The target is a SpoIIAA-like protein from Pontibacter: MNHYKDNYCHISYLPDTNQIYLKWHLPPCESKLIHCYEKGFEMAIKNQAVSWVTDNSIGFQPDLSMQRALAQLAASRMKYTSLKRFARVTPMDVFQELLTHKILNQINDLTVTTIEYEVFHNSKDAQVWCAQLNLLSVN

The starting design is an 83-residue minibinder: MSEEAKKKAEELFGKKEKPEIVKAPNVTKKELLKIVDKLLDELGIEIKTNVFKVMYDDGVLFIGSKVPEKLAEALREVLKEKN

In silico complex, binder last:
């Protein structure tokens, strides 16, 4: 599977940069959130993606239950991926950035693997940062 | 400089909302996030996304008009102490 799309999100595997790109179009409920991330992890595992960008430029705010569920899913699935970099795109709002760091810290606390993560305010910067993995592997 | 901040405020908030502009040259974004997190917890305020807006750009804060006054006042006080 290299594409998943519904009314809430669009997930693509981008082979040129070996990257999962997930874009939210509508705020999900918890079950939809988990379903979409499960599709994303399935795609990441199948394609051995090395980076992942979640584009939350619409700025939906997961509640505590959603945050915990996402962190638990990521912790259970991360070890089966090849992911090295994880980027999240948020609005420039301080509150949105604060929430994003809380989610990413929860994921890192629950996983044994060290993954580089960063917060961006536009998808282009996030994708460029993730793509630098391919450049760093050249001798 | 004041005109640059007004232009940035319009860019970030649009022409209808006029945020309060606060200079905080000695506060990094990472420090600001910690300050806001602590204040939200101390004041018992739940974040309302797309309603509460605080923007930070290179030592200048833009506090949206819909941010609760208790939070805005506490934030101003902490930032004044650090400058």
């Amino acid at each position: 599977m290299n594409h998943y799309k519904d009314n809430y999100c669009h997930i693509s595997y981008l082979p040129d940069t070996n990257q999962i790109y997930l874009k939210w179009h509508l705020p999900p409920c918890e079950s939809k959130l988990i379903h979409c991330y499960e599709k994303g992890f399935e795609m990441a595992i199948k394609n051995q993606a090395v980076s992942w960008v979640t584009d939350n430029s619409i700025g939906f705010q997961p509640d505590l239950s959603m945050q915990r569920a996402l962190a638990q899913l990521a912790a259970s699935r991360m070890k089966y991926t090849s992911l090295k970099r994880f980027a999240r795109v948020t609005p420039m709002d301080v509150f949105q950035e604060l929430l994003t760091h809380k989610i990413l810290n929860q994921i890192n606390d629950l996983t044994v693997t060290t993954i580089e993560y960063e917060v961006f305010h536009n998808s282009k910067d996030a994708q460029v940062w993730c793509a630098q993995l391919n450049l760093l592997s050249v001798n | 400089m004041s005109e640059e901040a007004k232009k940035k405020a319009e860019e970030l908030f649009g022409k209808k909302e006029k945020p309060e502009i606060v200079k905080a040259p000695n506060v990094t974004k990472k420090e600001l996030l910690k300050i806001v997190d602590k204040l939200l917890d101390e004041l018992g305020i739940e974040i309302k996304t797309n309603v509460f807006k605080v923007m930070y750009d290179d030592g200048v804060l833009f506090i949206g008009s819909k941010v609760p006054e208790k939070l805005a006042e506490a934030l101003r006080e902490v930032l004044k102490e650090k400058n």

The site centres on a target helix running from Val94 to Lys102, with Met92 and Asp93 in the loop before it and Gln61 in another loop. The binder lays its second helix against this surface, pairs its second strand with the target backbone, and surrounds target Phe95 with hydrophobic side chains.

Nothing here is measured; every structure and effect is predicted. Each round mutates the current lead, meaning the best design so far.

## Round 1: K29R

Does the K29R variant bind the target less well than the starting design?

Result: No, it is predicted to bind better. In the binder's second helix, Lys29 forms a salt bridge with target Glu97. Arginine keeps the bridge and also reaches target Met92, resting against it and hydrogen bonding to its backbone. That extra reach may explain the gain here. K29R is carried forward.

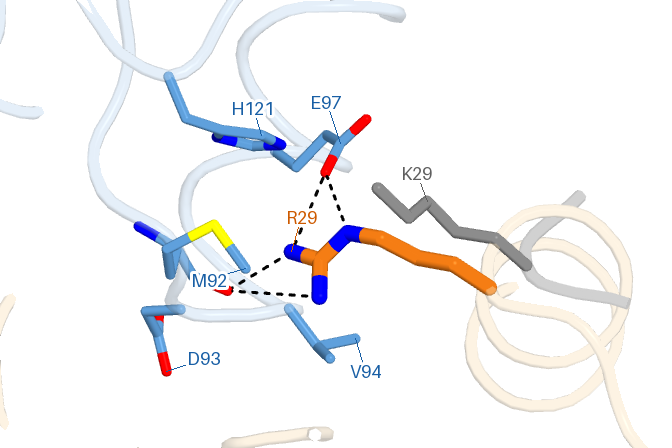
K29R, with the old side chain gray, the new one orange, and target residues including Met92 and Glu97 blue. Here and below, any dashes link polar atoms that lie close in one sampled model; a bond that most other predictions lack is treated as absent in the text.

## Round 2: F52Y

Could you tell me whether F52Y improves affinity for the target?

Result: No, predicted affinity is about steady. Either ring at this binder loop position leans on target Phe95, and the added hydroxyl finds no partner on the target. The current lead stays as it is.

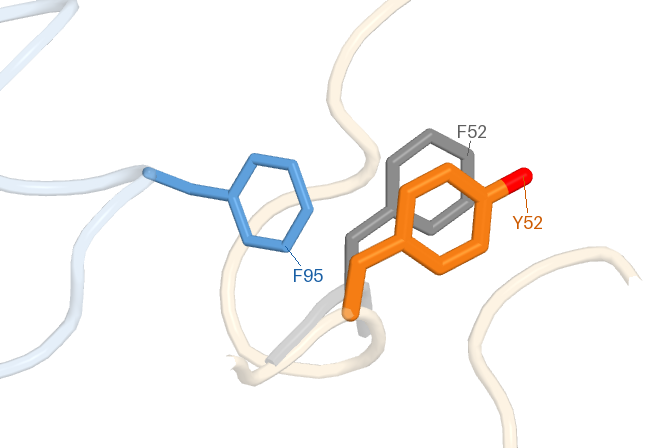
F52Y beside target Phe95.

## Round 3: F52Y, K53H and V54L

What do F52Y, K53H and V54L together do to affinity?

Result: They raise predicted affinity. Binder Lys53 only grazes the target, whereas His53 hydrogen bonds to target Asp93. In the second strand, the larger Leu54 keeps valine's backbone bonds to target Asp93 and Val94 and its contact with Val94 and Phe95. Binder Ile47 and Thr49 also gain hydrogen bonds to target Gln61.

The new bonds plausibly help, though this round cannot divide the credit. All three mutations join the current lead.

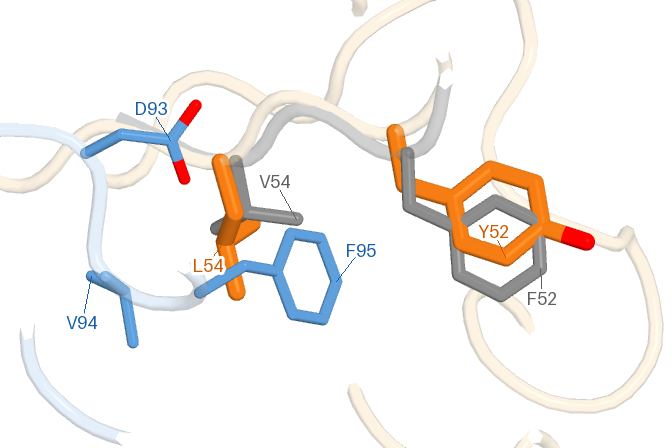
V54L and F52Y with target Asp93, Val94 and Phe95.

## Round 4: V67P

What is the net effect on binding when the current lead takes on V67P?

Result: A predicted net loss. Val67, in a binder loop, sits against target Phe95, while proline makes no lasting target contact. Binder Ile47 also loses its backbone bond to target Gln61. Proline's rigid ring may reshape the pocket around Phe95. Val67 stays.

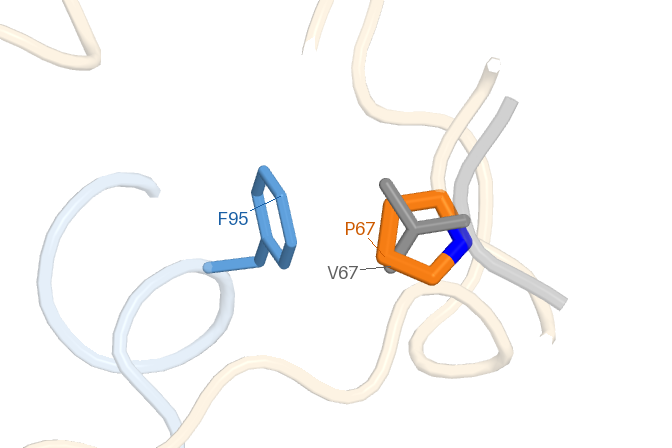
V67P and target Phe95.

## Round 5: I47W, Y52D and H53Y

Does the variant with I47W, Y52D and H53Y bind less well than the current lead?

Result: Yes, far less well in the prediction. All three lie in one binder loop. Trp47 touches target Phe95 but lacks isoleucine's backbone bond to Gln61. Asp52 puts a charge against the Phe95 ring, and Tyr53 gives up the hydrogen bond to target Asp93. Any of these could hurt, and none is kept.

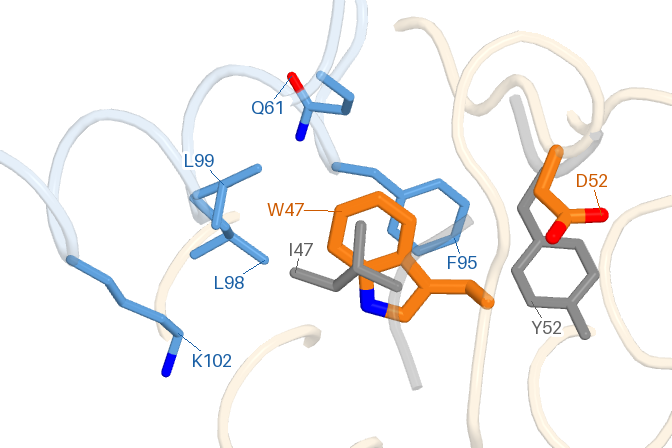
I47W and Y52D near target Gln61, Phe95 and Leu98.

## Round 6: R29K

Can you tell me whether R29K improves affinity?

Result: Yes, predicted affinity improves. Lysine keeps the salt bridge to target Glu97 and drops the bond to the Met92 backbone, while binder Lys8 and Asp57 now settle against Met92.

This reverses round 1, yet both steps are favored. The binder has since changed at positions 52 to 54, so the preference at 29 seems to depend on its surroundings, though the contacts do not settle why. The current lead now carries Lys29.

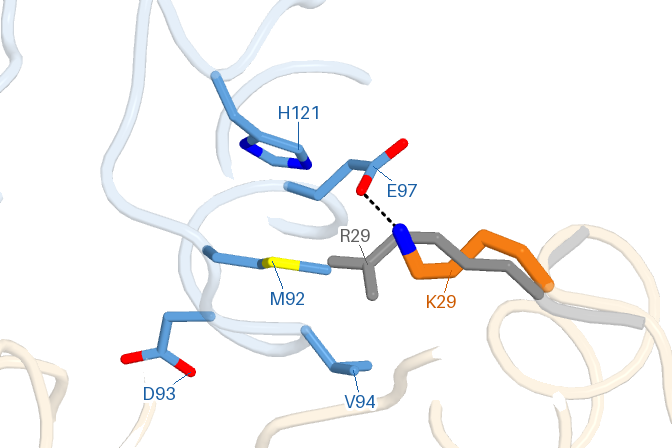
R29K near target Met92, Glu97 and His121.

## Round 7: Y52E, L54M and Y56F

What happens to affinity with Y52E, L54M and Y56F?

Result: It is predicted to fall. In the binder strand, Met54 keeps leucine's contacts, and Phe56 only skims the target, as tyrosine does. Glu52 still meets target Phe95, but binder Leu40 no longer does. A carboxylate beside that hydrophobic ring is a reasonable suspect, although it is not tested alone. The set is dropped.

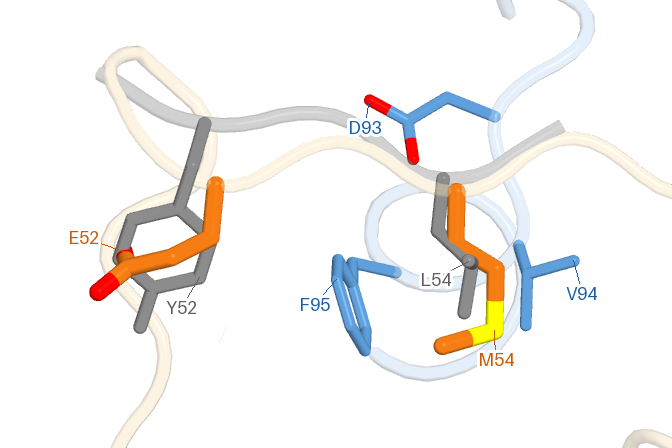
L54M and Y52E with target Asp93, Val94 and Phe95.

## Round 8: I47A

What is the net effect of I47A on binding?

Result: A large predicted loss. From its loop, binder Ile47 spans target Phe95 and Leu98. Alanine keeps the backbone bond to target Gln61 and still touches Phe95, but falls short of Leu98. Binder Leu54 also loses its backbone bond to target Asp93. A lone methyl group probably leaves this space underfilled, so Ile47 stays.

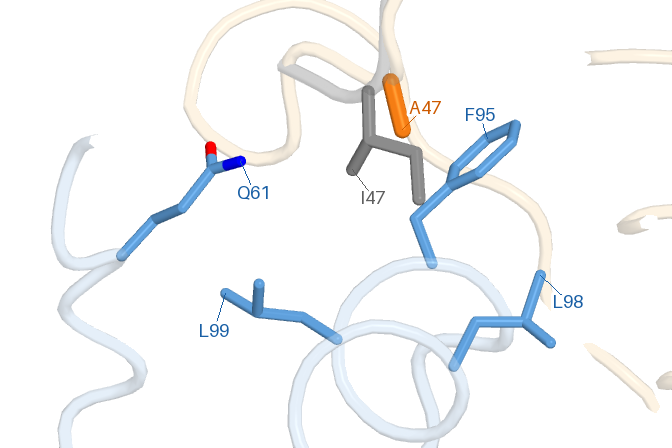
I47A among target Gln61, Phe95, Leu98 and Leu99.

## Round 9: L54Y

Does the L54Y variant bind less well than the current lead?

Result: Yes, it is expected to bind far less well. Tyrosine in the binder strand stays paired with target Val94 but loses the backbone bond to Asp93. Binder Val36 and Val67 both come away from target Phe95, suggesting that the bulky ring pries the pocket open. Leu54 is retained.

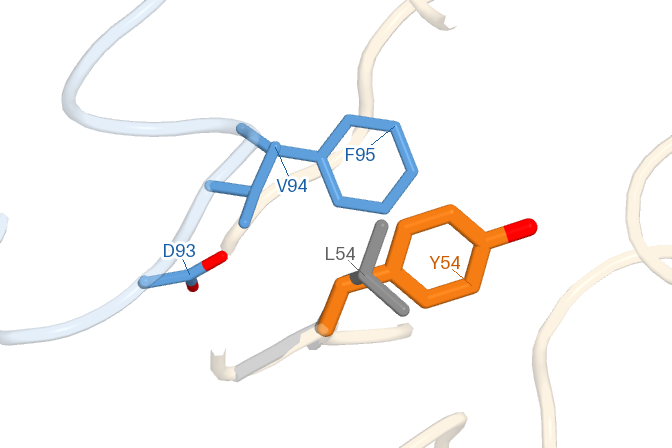
L54Y beside target Asp93, Val94 and Phe95.

## Round 10: H53M

Could you say whether H53M improves affinity?

Result: No, predicted affinity drops sharply. Methionine cannot reproduce histidine's side-chain hydrogen bond to target Asp93. It instead makes backbone bonds to target Asp93 and Val94 and lies against Val94 and Phe95. Those are binder Leu54's contacts in the current lead, so the strand may have slipped. New contacts need not repay a lost one, and His53 stays.

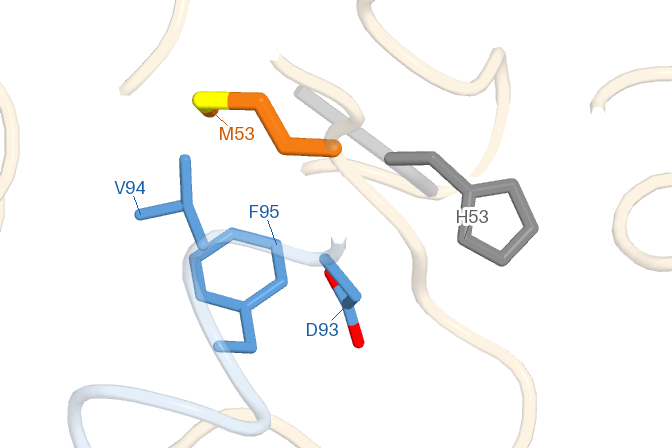
H53M with target Asp93, Val94 and Phe95.

## Round 11: L33I

What does L33I do to affinity?

Result: It leaves computed affinity about unchanged. From the binder's second helix, both isomers rest on target Glu97 and Leu98. This spot appears indifferent to where a hydrophobic side chain of this size branches. The current lead keeps Leu33.

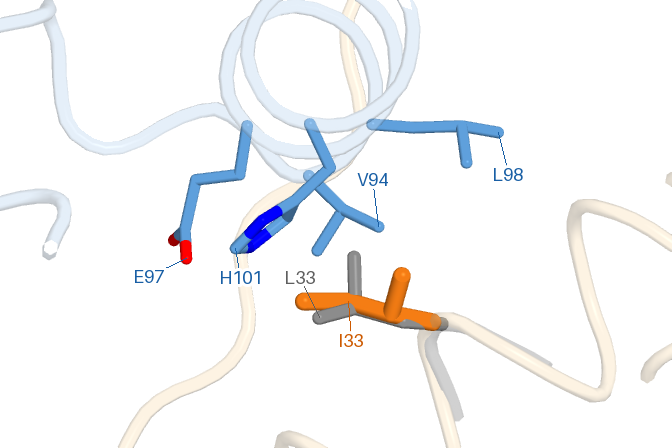
L33I near target Val94, Glu97, Leu98 and His101.

## Round 12: Y52R

What is the net effect on binding of introducing Y52R?

Result: A large net loss is predicted. Arginine still touches target Phe95, but puts a flexible, charged chain where an aromatic ring was. Binder Ile47 loses its backbone bond to target Gln61, and binder Lys8 and Leu12 part from target Met92 and Asp93. The ring at 52 may help seat the whole loop. Tyr52 remains.

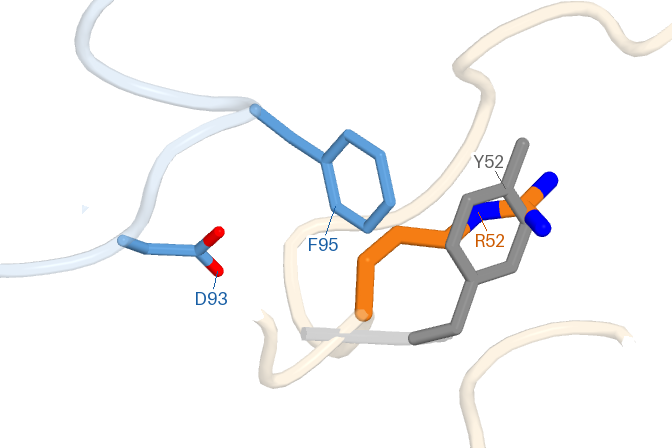
Y52R beside target Asp93 and Phe95.

## Round 13: I47W, T49R and H53T

Does the variant carrying I47W, T49R and H53T bind less well?

Result: Yes, modelled binding is far weaker. Binder Thr49 hydrogen bonds to target Gln61 and Gln96, whereas Arg49 only brushes target Pro27 and Gln61. Trp47 keeps hydrophobic contact but loses its backbone bond to Gln61, and Thr53 makes no bond to target Asp93. The loop sheds several polar anchors at once, so no single mutation can be blamed. All are discarded.

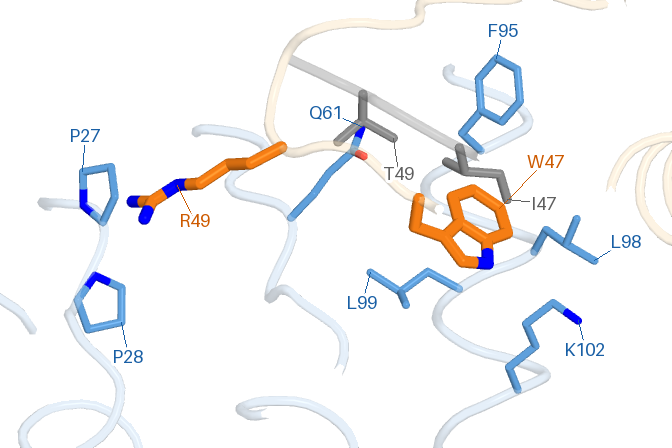
I47W and T49R with target residues including Pro27, Gln61 and Phe95.

## Round 14: V36M, D37A and K48R

Would you tell me whether V36M, D37A and K48R improve affinity?

Result: No, predicted affinity holds roughly steady. In the binder's second helix, Met36 touches target Phe95 as valine does, while Ala37 gives up the salt bridge to target Lys102 and most contact with Leu98. Binder loop residue 48 hardly meets target Gln61 either way. The bridge may be worth little, or the other mutations may offset its loss. The current lead is unchanged.

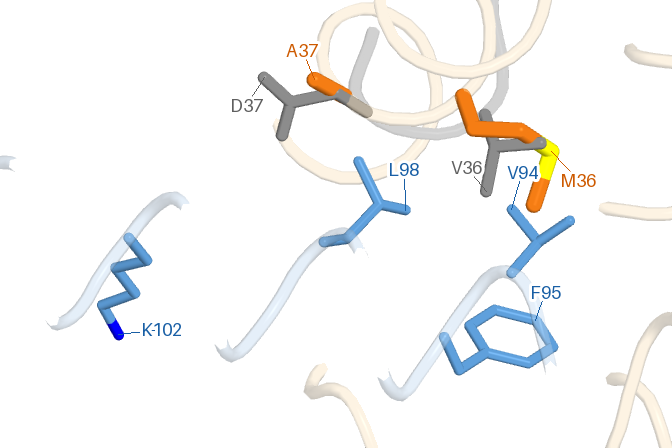
V36M and D37A near target Phe95, Leu98 and Lys102.

## Round 15: H53K

What does H53K do to affinity?

Result: It greatly lowers predicted affinity. Restoring the binder's original lysine removes the hydrogen bond to target Asp93, and binder Ile47 loses its bond to target Gln61. This isolates one mutation from round 3 and shows that His53 matters in the current lead. Opposite charge alone seems insufficient for Asp93; the compact histidine ring probably positions its donor better. His53 stays.

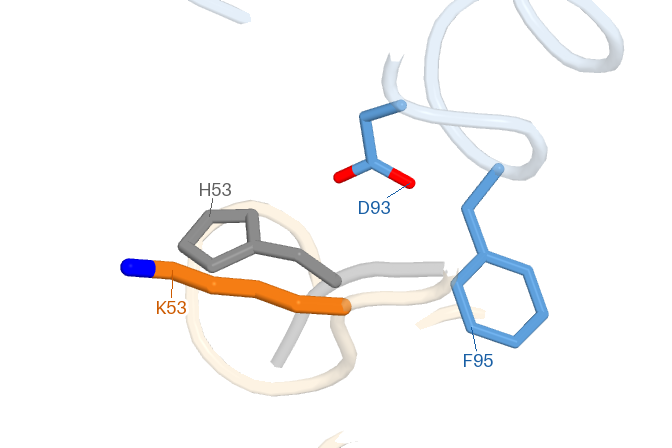
H53K beside target Asp93 and Phe95.

## Round 16: Y52F

What is the net effect of Y52F on binding?

Result: Essentially none is predicted. Phenylalanine maintains the binder loop's contact with target Phe95, although binder Val67 slips off that ring. As in round 2, the hydroxyl looks dispensable. The current lead keeps Tyr52.

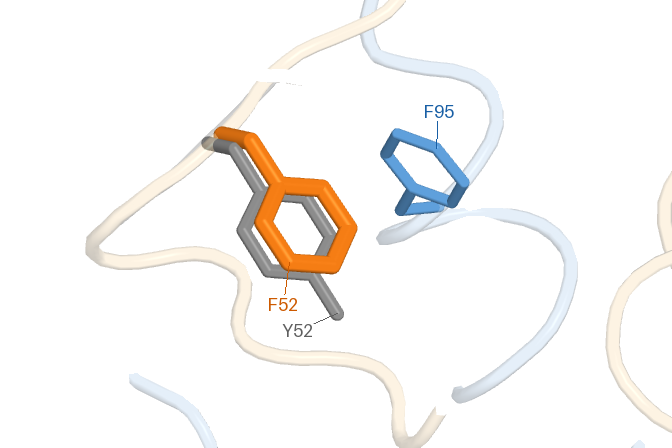
Y52F next to target Phe95.

## Round 17: T49P, H53M and K66N

Does the variant with T49P, H53M and K66N bind less well than the current lead?

Result: Yes, predicted binding is far weaker. Proline has neither threonine's hydroxyl nor a backbone NH, and binder position 49 loses its bonds to target Gln61 and Gln96. Met53 again trades the side-chain bond to target Asp93 for backbone pairing, while loop residue 66 has no stable target contact in either form. H53M is very costly alone, so proline's share is uncertain. None is kept.

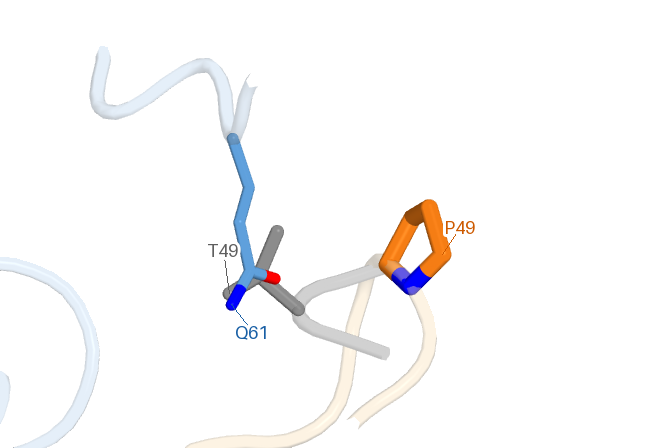
T49P near target Gln61, with the old binder laid onto the new pose.

## Round 18: I47W

Could you tell me whether I47W alone improves affinity?

Result: No, computed affinity drops steeply. Tryptophan touches target Phe95 and Leu99, but loses isoleucine's contact with Leu98 and its backbone bond to Gln61. Binder Thr49 also loses a hydrogen bond to Gln61. Taken with I47A, this suggests a space that alanine underfills and tryptophan overfills. Ile47 stays.

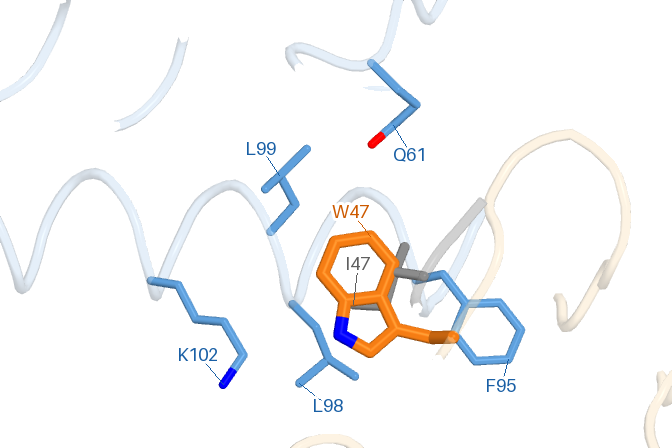
I47W among target Gln61, Phe95, Leu98 and Leu99.

## What this target wants

The best design overall is the lead from round 6: MSEEAKKKAEELFGKKEKPEIVKAPNVTKKELLKIVDKLLDELGIEIKTNVYHLMYDDGVLFIGSKVPEKLAEALREVLKEKN

It differs from the start by F52Y, K53H and V54L, and is predicted to bind far better, with a confidently modelled interface.

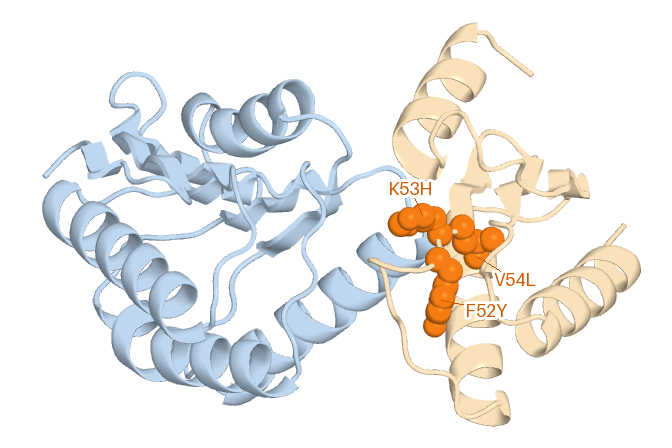
The final complex, with the target pale blue, the binder pale orange, and side chains that differ from the start as orange spheres.

The predictions favor a snug hydrophobic pocket around target Phe95, lined by binder Val36, Leu40, Ile47, Tyr52, Leu54, Val67 and Leu71. Position 47 does best with medium-sized isoleucine, and 52 with an aromatic ring, either tyrosine or phenylalanine. Leucine suits 54, where the backbone bonds to target Asp93 and Val94, though its advantage over valine is never isolated.

Around the pocket, they favor well-placed hydrogen bonds: binder His53 to target Asp93, and binder Thr49 to target Gln61 and Gln96, although Thr49 is only ever changed alongside other residues. The binder's second helix looks more forgiving. Position 33 accepts leucine or isoleucine, and either lysine or arginine at 29 pairs with target Glu97, with lysine preferred in the final setting.

The predictions argue against a tiny or very bulky residue at binder position 47, a charge at 52, replacing His53, a large ring at 54 and proline at 67. Many of these variants still touch the target at the mutated position, so judge a side chain also by whether the rest of the interface stays in place.